Design review: a minibinder against a DNAase

The target was a DNAase, a DNA-cleaving enzyme, or possibly one domain of it.

Target sequence: MIRVVTKSQASIDALKPAFRACPNDFAVMLHEIEAGRVSVYHIQGEEVDCLLAGEVRGDTYFIWAAVGKNALKATRVLSEFVKQNDLTAMACHSYFPLVVRLLKRLGGVTESTHGNAKYLKWRL

Starting binder, 88 residues: MSIIEKIKSNKNLSEKAKEFFILYVQVVEMVRGEEGEEELKEFGKESLKKDYPKLTEKEYKFFLSVIDEVLFFLFNGKEEENIEFFFQ

A model of the two together, with the target as the first chain:
């Protein structure tokens, strides 16, 4: 099940720990939510329980934050739900070498440098 | 007590090492429905070699024991309450 929780302050606050390497970006995300560009979803299912904030950027769904269980499966569920017609990829930033290493190990993920972070993109 | 709280309270780990293992917990939780315990153990071993290339053999064995404890805790059905993920 996918619920839109963009207006839930409790759900938004629960995403804050995802920004521990880049705390100022939480405030930026709040502005993007207020502007209507970023939405927040609660994805619940068998072995999945994840809050995810993101936005459509052209043909790519950009993930601002994900918190919870089985975030990888949650991103797949969300992409089918919200924008299947024109979406060809998912992307995110990560400051965490372990996350970068894991996602590249799973295959089909490209990486590029974005400041002190990596930009990760994979095809749907 | 969650595995993240056990790591935070482990006085045999430096703060940098605690950060590594907390992140390892989060990475395991991100994919453990799709990756098995042995695959994640090998991932952990390779990650230790990359992130801690100068560990003594004794230190490496200690860090491996922490990986084993994390995987045992997570794959044997103990609840994990403080799951946090990356972003930006």
């Amino acid at each position: 099940m996918i619920r839109v929780v963009t207006k839930s302050q409790a759900s938004i606050d629960a995403l804050k720990p995802a920004f521990r390497a880049c705390p100022n970006d939480f405030a930026v995300m709040l502005h993007e939510i207020e502007a209507g560009r970023v939405s927040v979803y609660h994805i619940q299912g068998e072995e999945v329980d994840c809050l995810l904030a993101g936005e459509v950027r052209g043909d790519t769904y950009f993930i601002w934050a994900a918190v919870g269980k089985n975030a990888l499966k949650a991103t797949r569920v969300l992409s089918e739900f919200v924008k299947q017609n024109d979406l060809t990829a998912m992307a995110c930033h990560s400051y965490f070498p372990l996350v970068v290493r894991l996602l590249k190990r799973l295959g089909g993920v490209t990486e590029s440098t974005h400041g002190n972070a990596k930009y990760l993109k994979w095809r749907l | 007590m969650s595995i993240i709280e056990k790591i935070k309270s482990n006085k045999n780990l430096s703060e940098k090492a605690k950060e590594f293992f907390i992140l390892y917990v989060q990475v395991v939780e991100m994919v453990r429905g799709e990756e098995g315990e042995e695959e994640l153990k090998e991932f952990g071993k390779e990650s230790l070699k990359k992130d801690y290339p100068k560990l003594t053999e004794k230190e490496y064995k200690f860090f491996l024991s922490v990986i084993d404890e994390v995987l045992f805790f997570l794959f044997n059905g103990k609840e994990e309450e403080n799951i946090e993920f990356f972003f930006q």

The site included a hydrophobic patch formed by target F96, L98, V99, L102 and L72, along with the positively charged target residues R20, R76, R101 and R105. The binder met it mainly with its second and third helices and its C-terminal tail. All structures and outcomes here were computed rather than measured, so every effect on binding is a prediction. Each round applied substitutions to the incumbent, the best design up to that point.

Round 1 substituted F to R at position 43, D to N at position 51 and F to M at position 87. In the third helix, binder F43 had rested against target L98, L102, R101 and R105, and binder D51 had formed a salt bridge with target R101. In the tail, F87 had touched target I63 and C92. This form of the binder was predicted to grip far less tightly and was dropped. No reliable bound arrangement emerged. Adding a positive charge and removing a negative one beside arginines may have hurt, though no single substitution could be blamed.

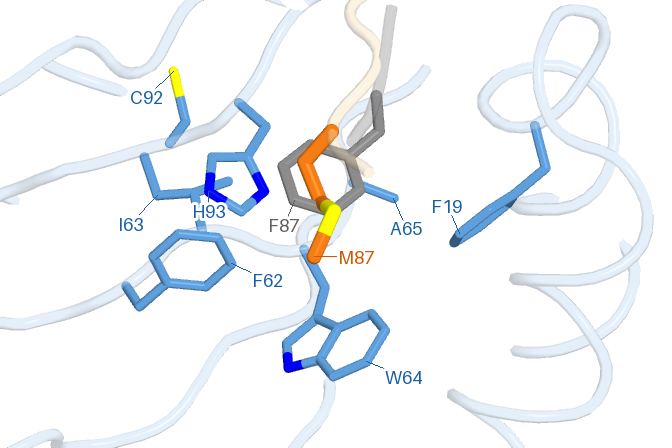
F to M at position 87, with the old side chain in gray, the new one in orange and target residues including I63, W64 and C92 in blue. These views use one predicted model apiece and draw its polar contacts as dashes; a bond that most other predictions lack is treated as absent in the text.

Round 2 substituted E to N at position 35, F to Y at position 43 and Q to K at position 88. The binder's loop residue E35 had paired with target R105 and touched target L106, while its F43 lay on the hydrophobic patch and its Q88 only grazed the surface around target W64. With these present, the predicted hold loosened, and the starting design stayed. Binder K88 gained a salt bridge to target D25, but binder N35 found no lasting partner. Binder Y43 hydrogen bonded to the backbone of target L98 and left target L102. The losses apparently outweighed the gains.

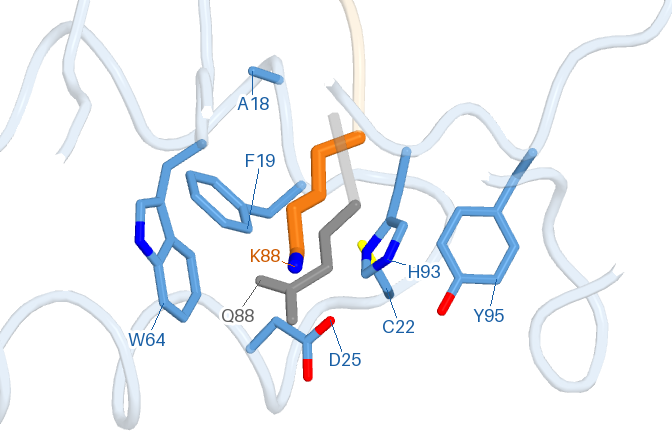
Q to K at position 88, with target F19, C22, D25 and W64.

Round 3 substituted F to V at position 20, L to F at position 23 and M to I at position 30, all in the second helix. The old residues had, respectively, brushed target L98, leaned on target F96 and leaned on target A71. The computed outcome was a large loss of binding, and the set was discarded. The complex could not be modeled reliably, so contacts offered no explanation. Valine and isoleucine branch close to the backbone and may have suited the helix poorly.

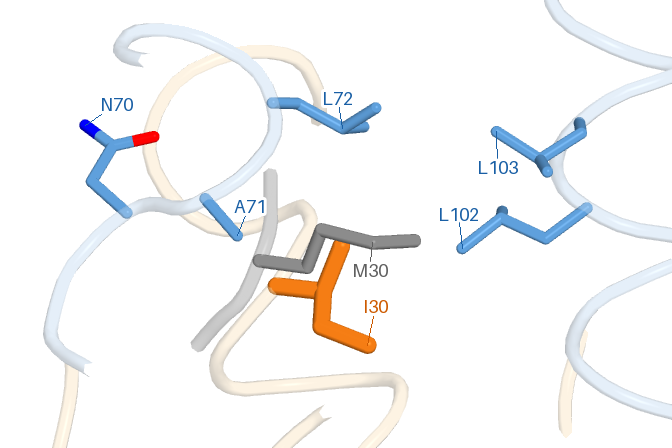
M to I at position 30, with target A71, L72 and L102.

Round 4 substituted S to D at position 47, where the third-helix serine had touched and hydrogen bonded to target R101. Judged against the incumbent, the variant's predicted hold was far looser, and it was not kept. An acid beside an arginine looked reasonable, but with no dependable model of the complex, the cause remained unclear.

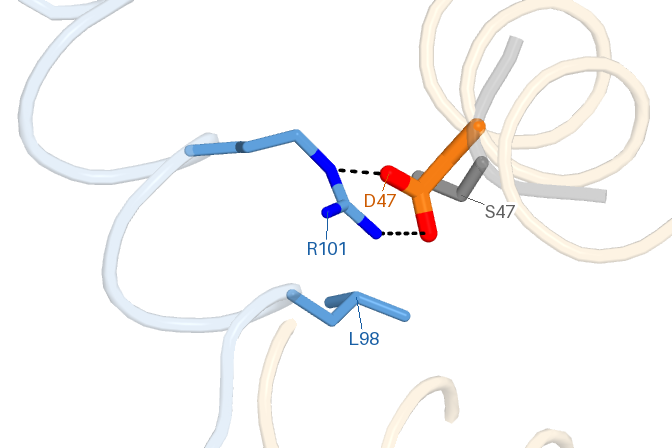
S to D at position 47, with target L98 and R101.

Round 5 substituted Q to K at position 26, where the second-helix glutamine had hydrogen bonded to target R20. Basically, this pushed predicted binding downward, and the glutamine stayed. The lysine still lay against the arginine, but had exchanged a hydrogen bond for a meeting of two positive charges, the likely source of the penalty.

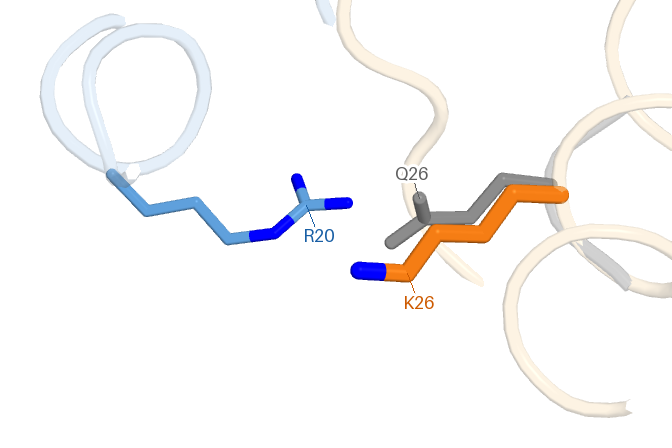
Q to K at position 26, with target R20.

Round 6 substituted L to Q at position 23, where the leucine had rested on target F96. The substitution greatly improved predicted binding and produced a new incumbent. The glutamine kept that contact, reached target L98 and hydrogen bonded to its backbone. Binder E19 also gained a salt bridge with target R20, although a few nonpolar contacts lapsed elsewhere. The amide probably helped by satisfying a backbone polar group within an otherwise greasy patch.

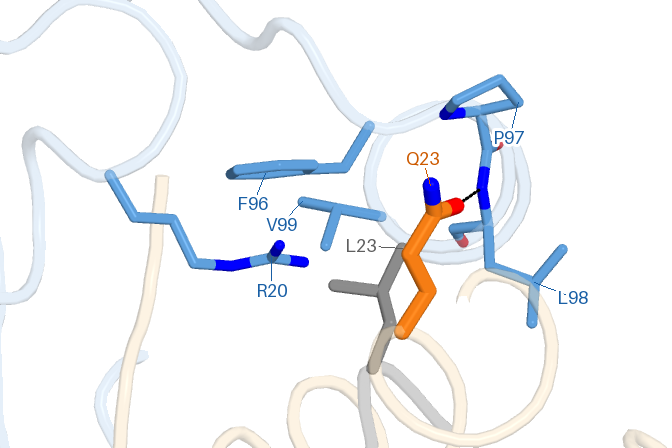
L to Q at position 23, with target R20, F96 and L98.

Round 7 substituted V to S at position 31, G to A at position 33, K to I at position 50 and F to Y at position 85. Binder V31 had touched target L72 and L102, and binder K50 had sat against the like charge of target R101. The glycine had only skimmed target E47 and N70, and the phenylalanine target V67 and G68. This form was predicted to grip more tightly, and all four substitutions were carried forward. The serine kept both leucine contacts, the alanine made a backbone hydrogen bond to target N70, and the tyrosine settled against target P17, R20 and V67. The isoleucine stayed on target R101, plausibly relieving repulsion, but the credit could not be divided.

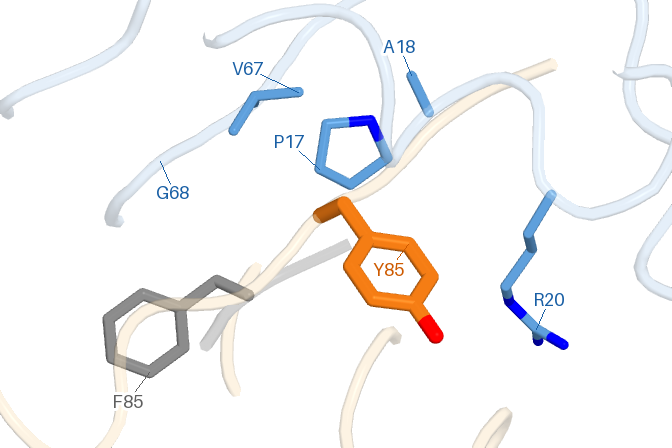
F to Y at position 85, with target P17, R20 and V67.

Round 8 substituted E to D at position 34, at the end of the second helix. The glutamate had touched target L72 and K73 and formed a salt bridge with target R76. With aspartate present, the modeled hold stayed about the same, and the incumbent remained. The shorter acid kept only the salt bridge, suggesting that the other contacts contributed little.

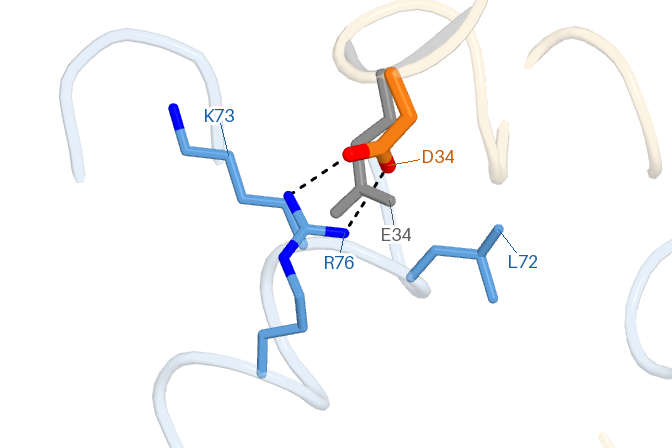
E to D at position 34, with target L72, K73 and R76.

Round 9 substituted E to L at position 19, where the second-helix glutamate had paired with target R20. The predicted outcome was a loss of binding, so the glutamate was retained. The leucine made no persistent contact, and the missing salt bridge was the likeliest cause.

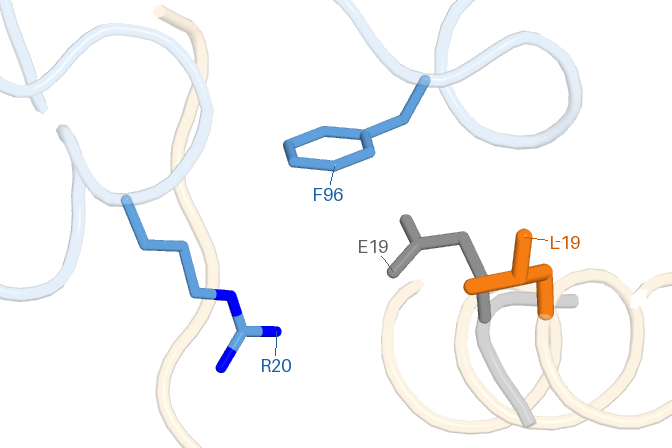
E to L at position 19, with target R20 and F96.

Round 10 substituted E to D at position 34, E to Y at position 35 and S to D at position 47. The glutamates had paired with target R76 and R105, respectively, and the serine had hydrogen bonded to target R101. Judged against the incumbent, the predicted hold was firmer, and all three were adopted. Binder D34 kept its salt bridge, while binder Y35 only grazed target L102 and L106. Binder D47 touched target L98 and bridged target R101 and R105, and binder E46 also paired with target R105. This acidic cluster may have driven the gain. The same aspartate had fared very badly in round 4, so its effect apparently depended on earlier or accompanying substitutions.

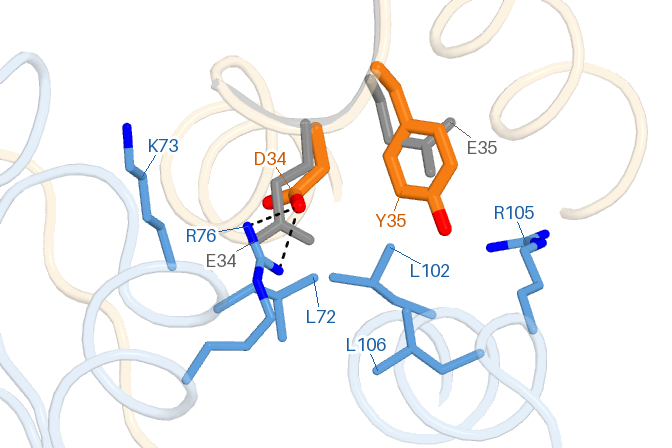
E to D at position 34 and E to Y at position 35, with target R76, L102, R105 and L106.

Round 11 substituted E to M at position 19, F to Y at position 20, Q to H at position 23 and E to L at position 84. Binder E19 had paired with target R20, binder F20 had touched target L98, binder Q23 had engaged target F96 and L98, and binder E84 had lacked a stable partner. In short, the set pushed predicted binding sharply downward and was dropped. The tyrosine stayed on target L98 and the leucine gained a backbone hydrogen bond with target G68. However, the methionine lost the salt bridge and the histidine lost the bond to the target L98 backbone, probably the costlier changes.

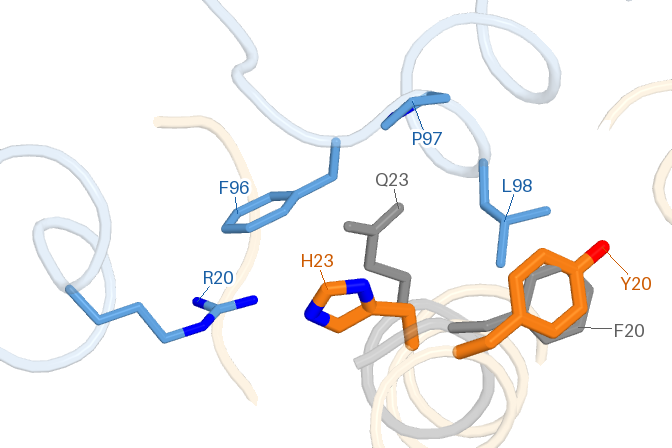
Q to H at position 23 and F to Y at position 20, with target R20, F96 and L98.

Round 12 substituted F to L at position 20, V to Y at position 27 and F to D at position 87. Binder F20 had touched target L98, binder V27 had nestled among target L98, V99 and L102, and binder F87 had covered target I63, A66 and C92. The combination greatly weakened computed binding and was set aside. The leucine kept its contact, and the tyrosine traded target V99 for a hydrogen bond to target R105. The aspartate ended up against target F96, suggesting that a charge could not hold the tail on its nonpolar seat.

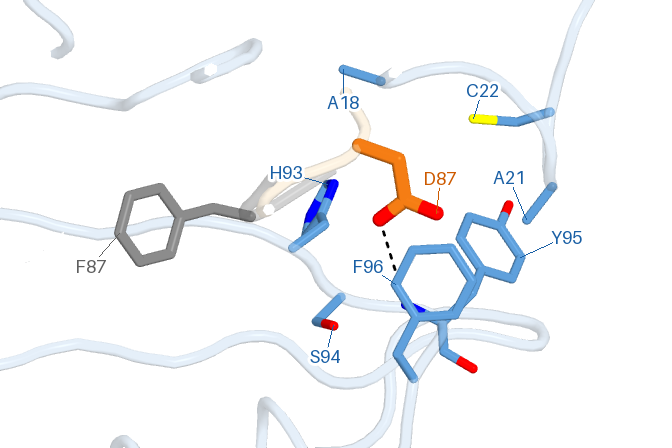
F to D at position 87, with the old binder laid onto the new pose, beside target H93, Y95 and F96.

Round 13 substituted E to Q at position 19, F to E at position 43 and Q to F at position 88. Binder E19 had paired with target R20, binder F43 had touched target L102 and R105, and binder Q88 had touched target F19, C22 and W64. This form was predicted to grip less tightly and was not kept. The new glutamine had no lasting contact, and the new phenylalanine lay on target W64 and H93. Binder E43 left target L102 and paired with target R105, but binder E46 lost that same partner, so the added acid probably bought little.

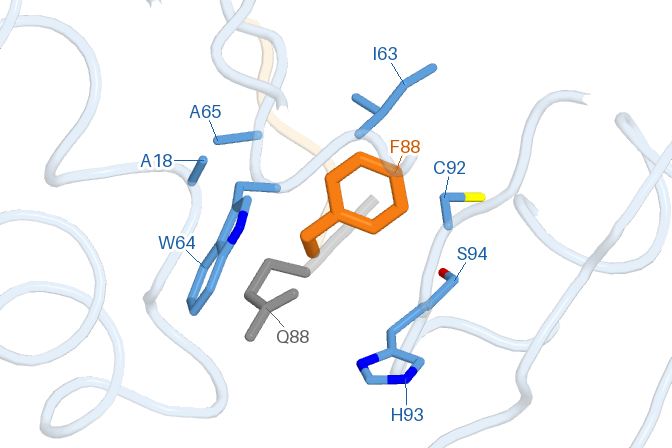
Q to F at position 88, with target W64 and H93.

Round 14 substituted D to E at position 34, where the aspartate had paired with target R76. With glutamate restored, the predicted hold was essentially unchanged, and the incumbent stood. The salt bridge persisted, so side-chain length again seemed unimportant.

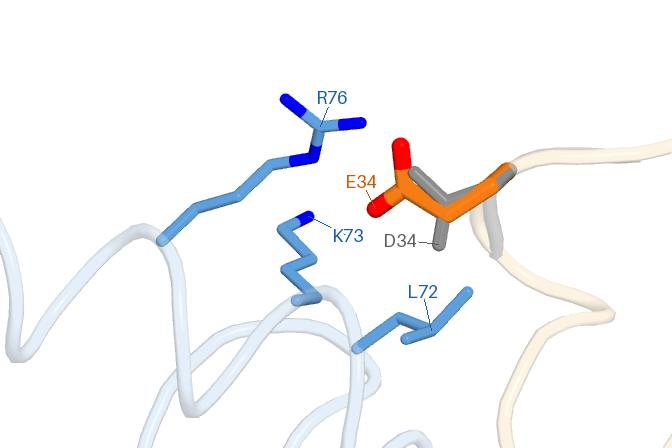
D to E at position 34, with target L72, K73 and R76.

Round 15 substituted D to T at position 34, replacing the same partner of target R76. The outcome was no real change in predicted binding, and the aspartate stayed. The threonine lost the salt bridge and only brushed target L72 and K73. That bridge was apparently dispensable, perhaps because water competed well for both charges.

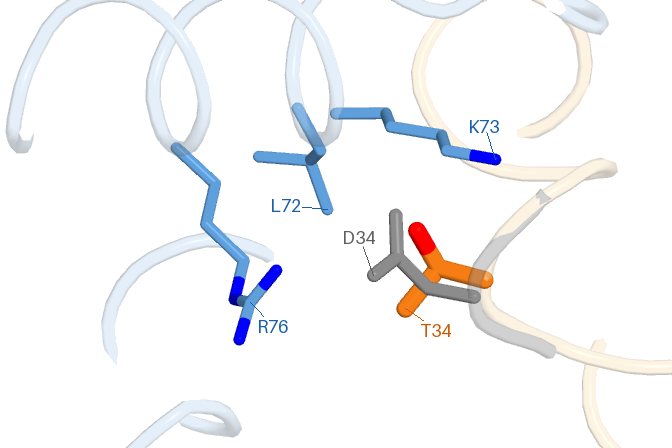
D to T at position 34, with target L72, K73 and R76.

Round 16 substituted S to K at position 31, E to D at position 46 and E to W at position 84. Binder S31 had sat against target L72 and L102, binder E46 had paired with target R105, and binder E84 had made no persistent contact. Against the incumbent, the predicted hold was far looser, and the variant was discarded. No trustworthy complex was available to explain this, though a long, charged lysine beside two leucines was one suspect.

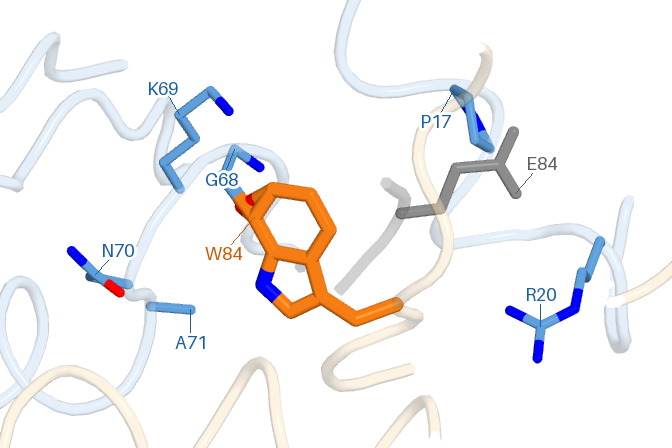
E to W at position 84, with target P17, R20, G68 and K69.

Round 17 substituted Q to Y at position 26, where the glutamine had hydrogen bonded to target R20 and touched target F96. Basically, this moved predicted binding nowhere, and the glutamine was retained. The tyrosine kept the hydrogen bond and lay against target R20, F96 and V99, but binder V27 lost touch with target V99. The gain and loss may have canceled.

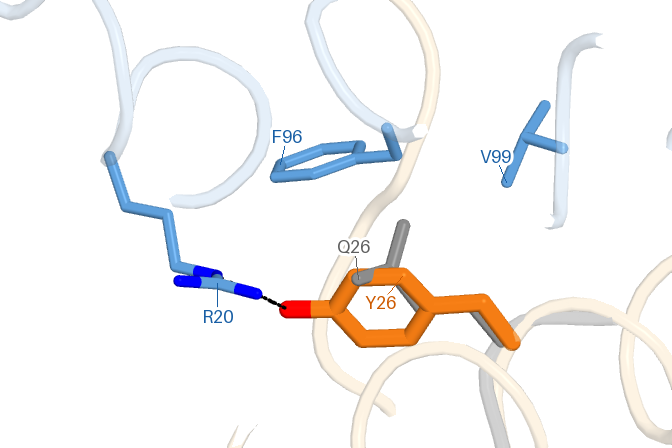
Q to Y at position 26, with target R20, F96 and V99.

The best design was therefore the one from round 10, predicted to bind far better than the start, with a confidently modeled interface. It differed from the starting binder at Q23, S31, A33, D34, Y35, D47, I50 and Y85.

Final binder: MSIIEKIKSNKNLSEKAKEFFIQYVQVVEMSRADYGEEELKEFGKEDLKIDYPKLTEKEYKFFLSVIDEVLFFLFNGKEEENIEYFFQ

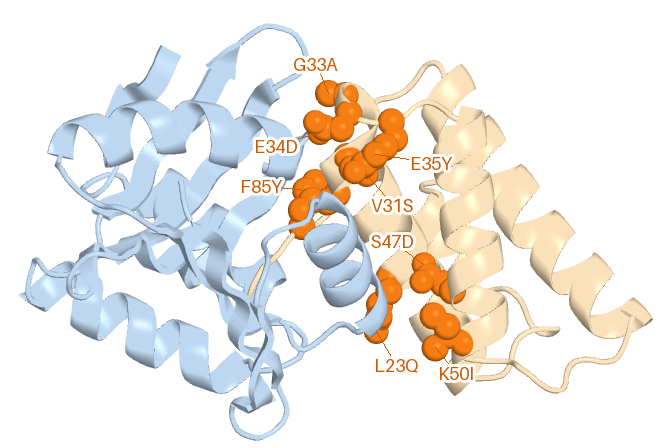
The whole final complex, with the target in pale blue, the binder in pale orange and the side chains that differ from the start as orange spheres.

Overall, the predictions favored a binder that covered the hydrophobic patch while satisfying the polar groups around it. The clearest evidence supported glutamine at binder position 23, bonded to the backbone of target L98, and glutamate at position 19, paired with target R20. Position 26 suited a neutral hydrogen-bonding residue, glutamine or tyrosine, better than lysine. Combined substitutions gave less direct support for keeping binder V27, M30 and F43 on the patch, a small residue at position 31, and binder F87 on target I63 and C92. Opposite target R101 and R105, the favored design carried acids at positions 46, 47 and 51 and an uncharged residue at 50, although aspartate at 47 depended on its context. Position 34 tolerated glutamate, aspartate or threonine. The predictions argued against positive charges beside the target's arginines and, more tentatively, against placing charges in the nonpolar contacts or bulkier side chains at binder positions 23, 27 and 31.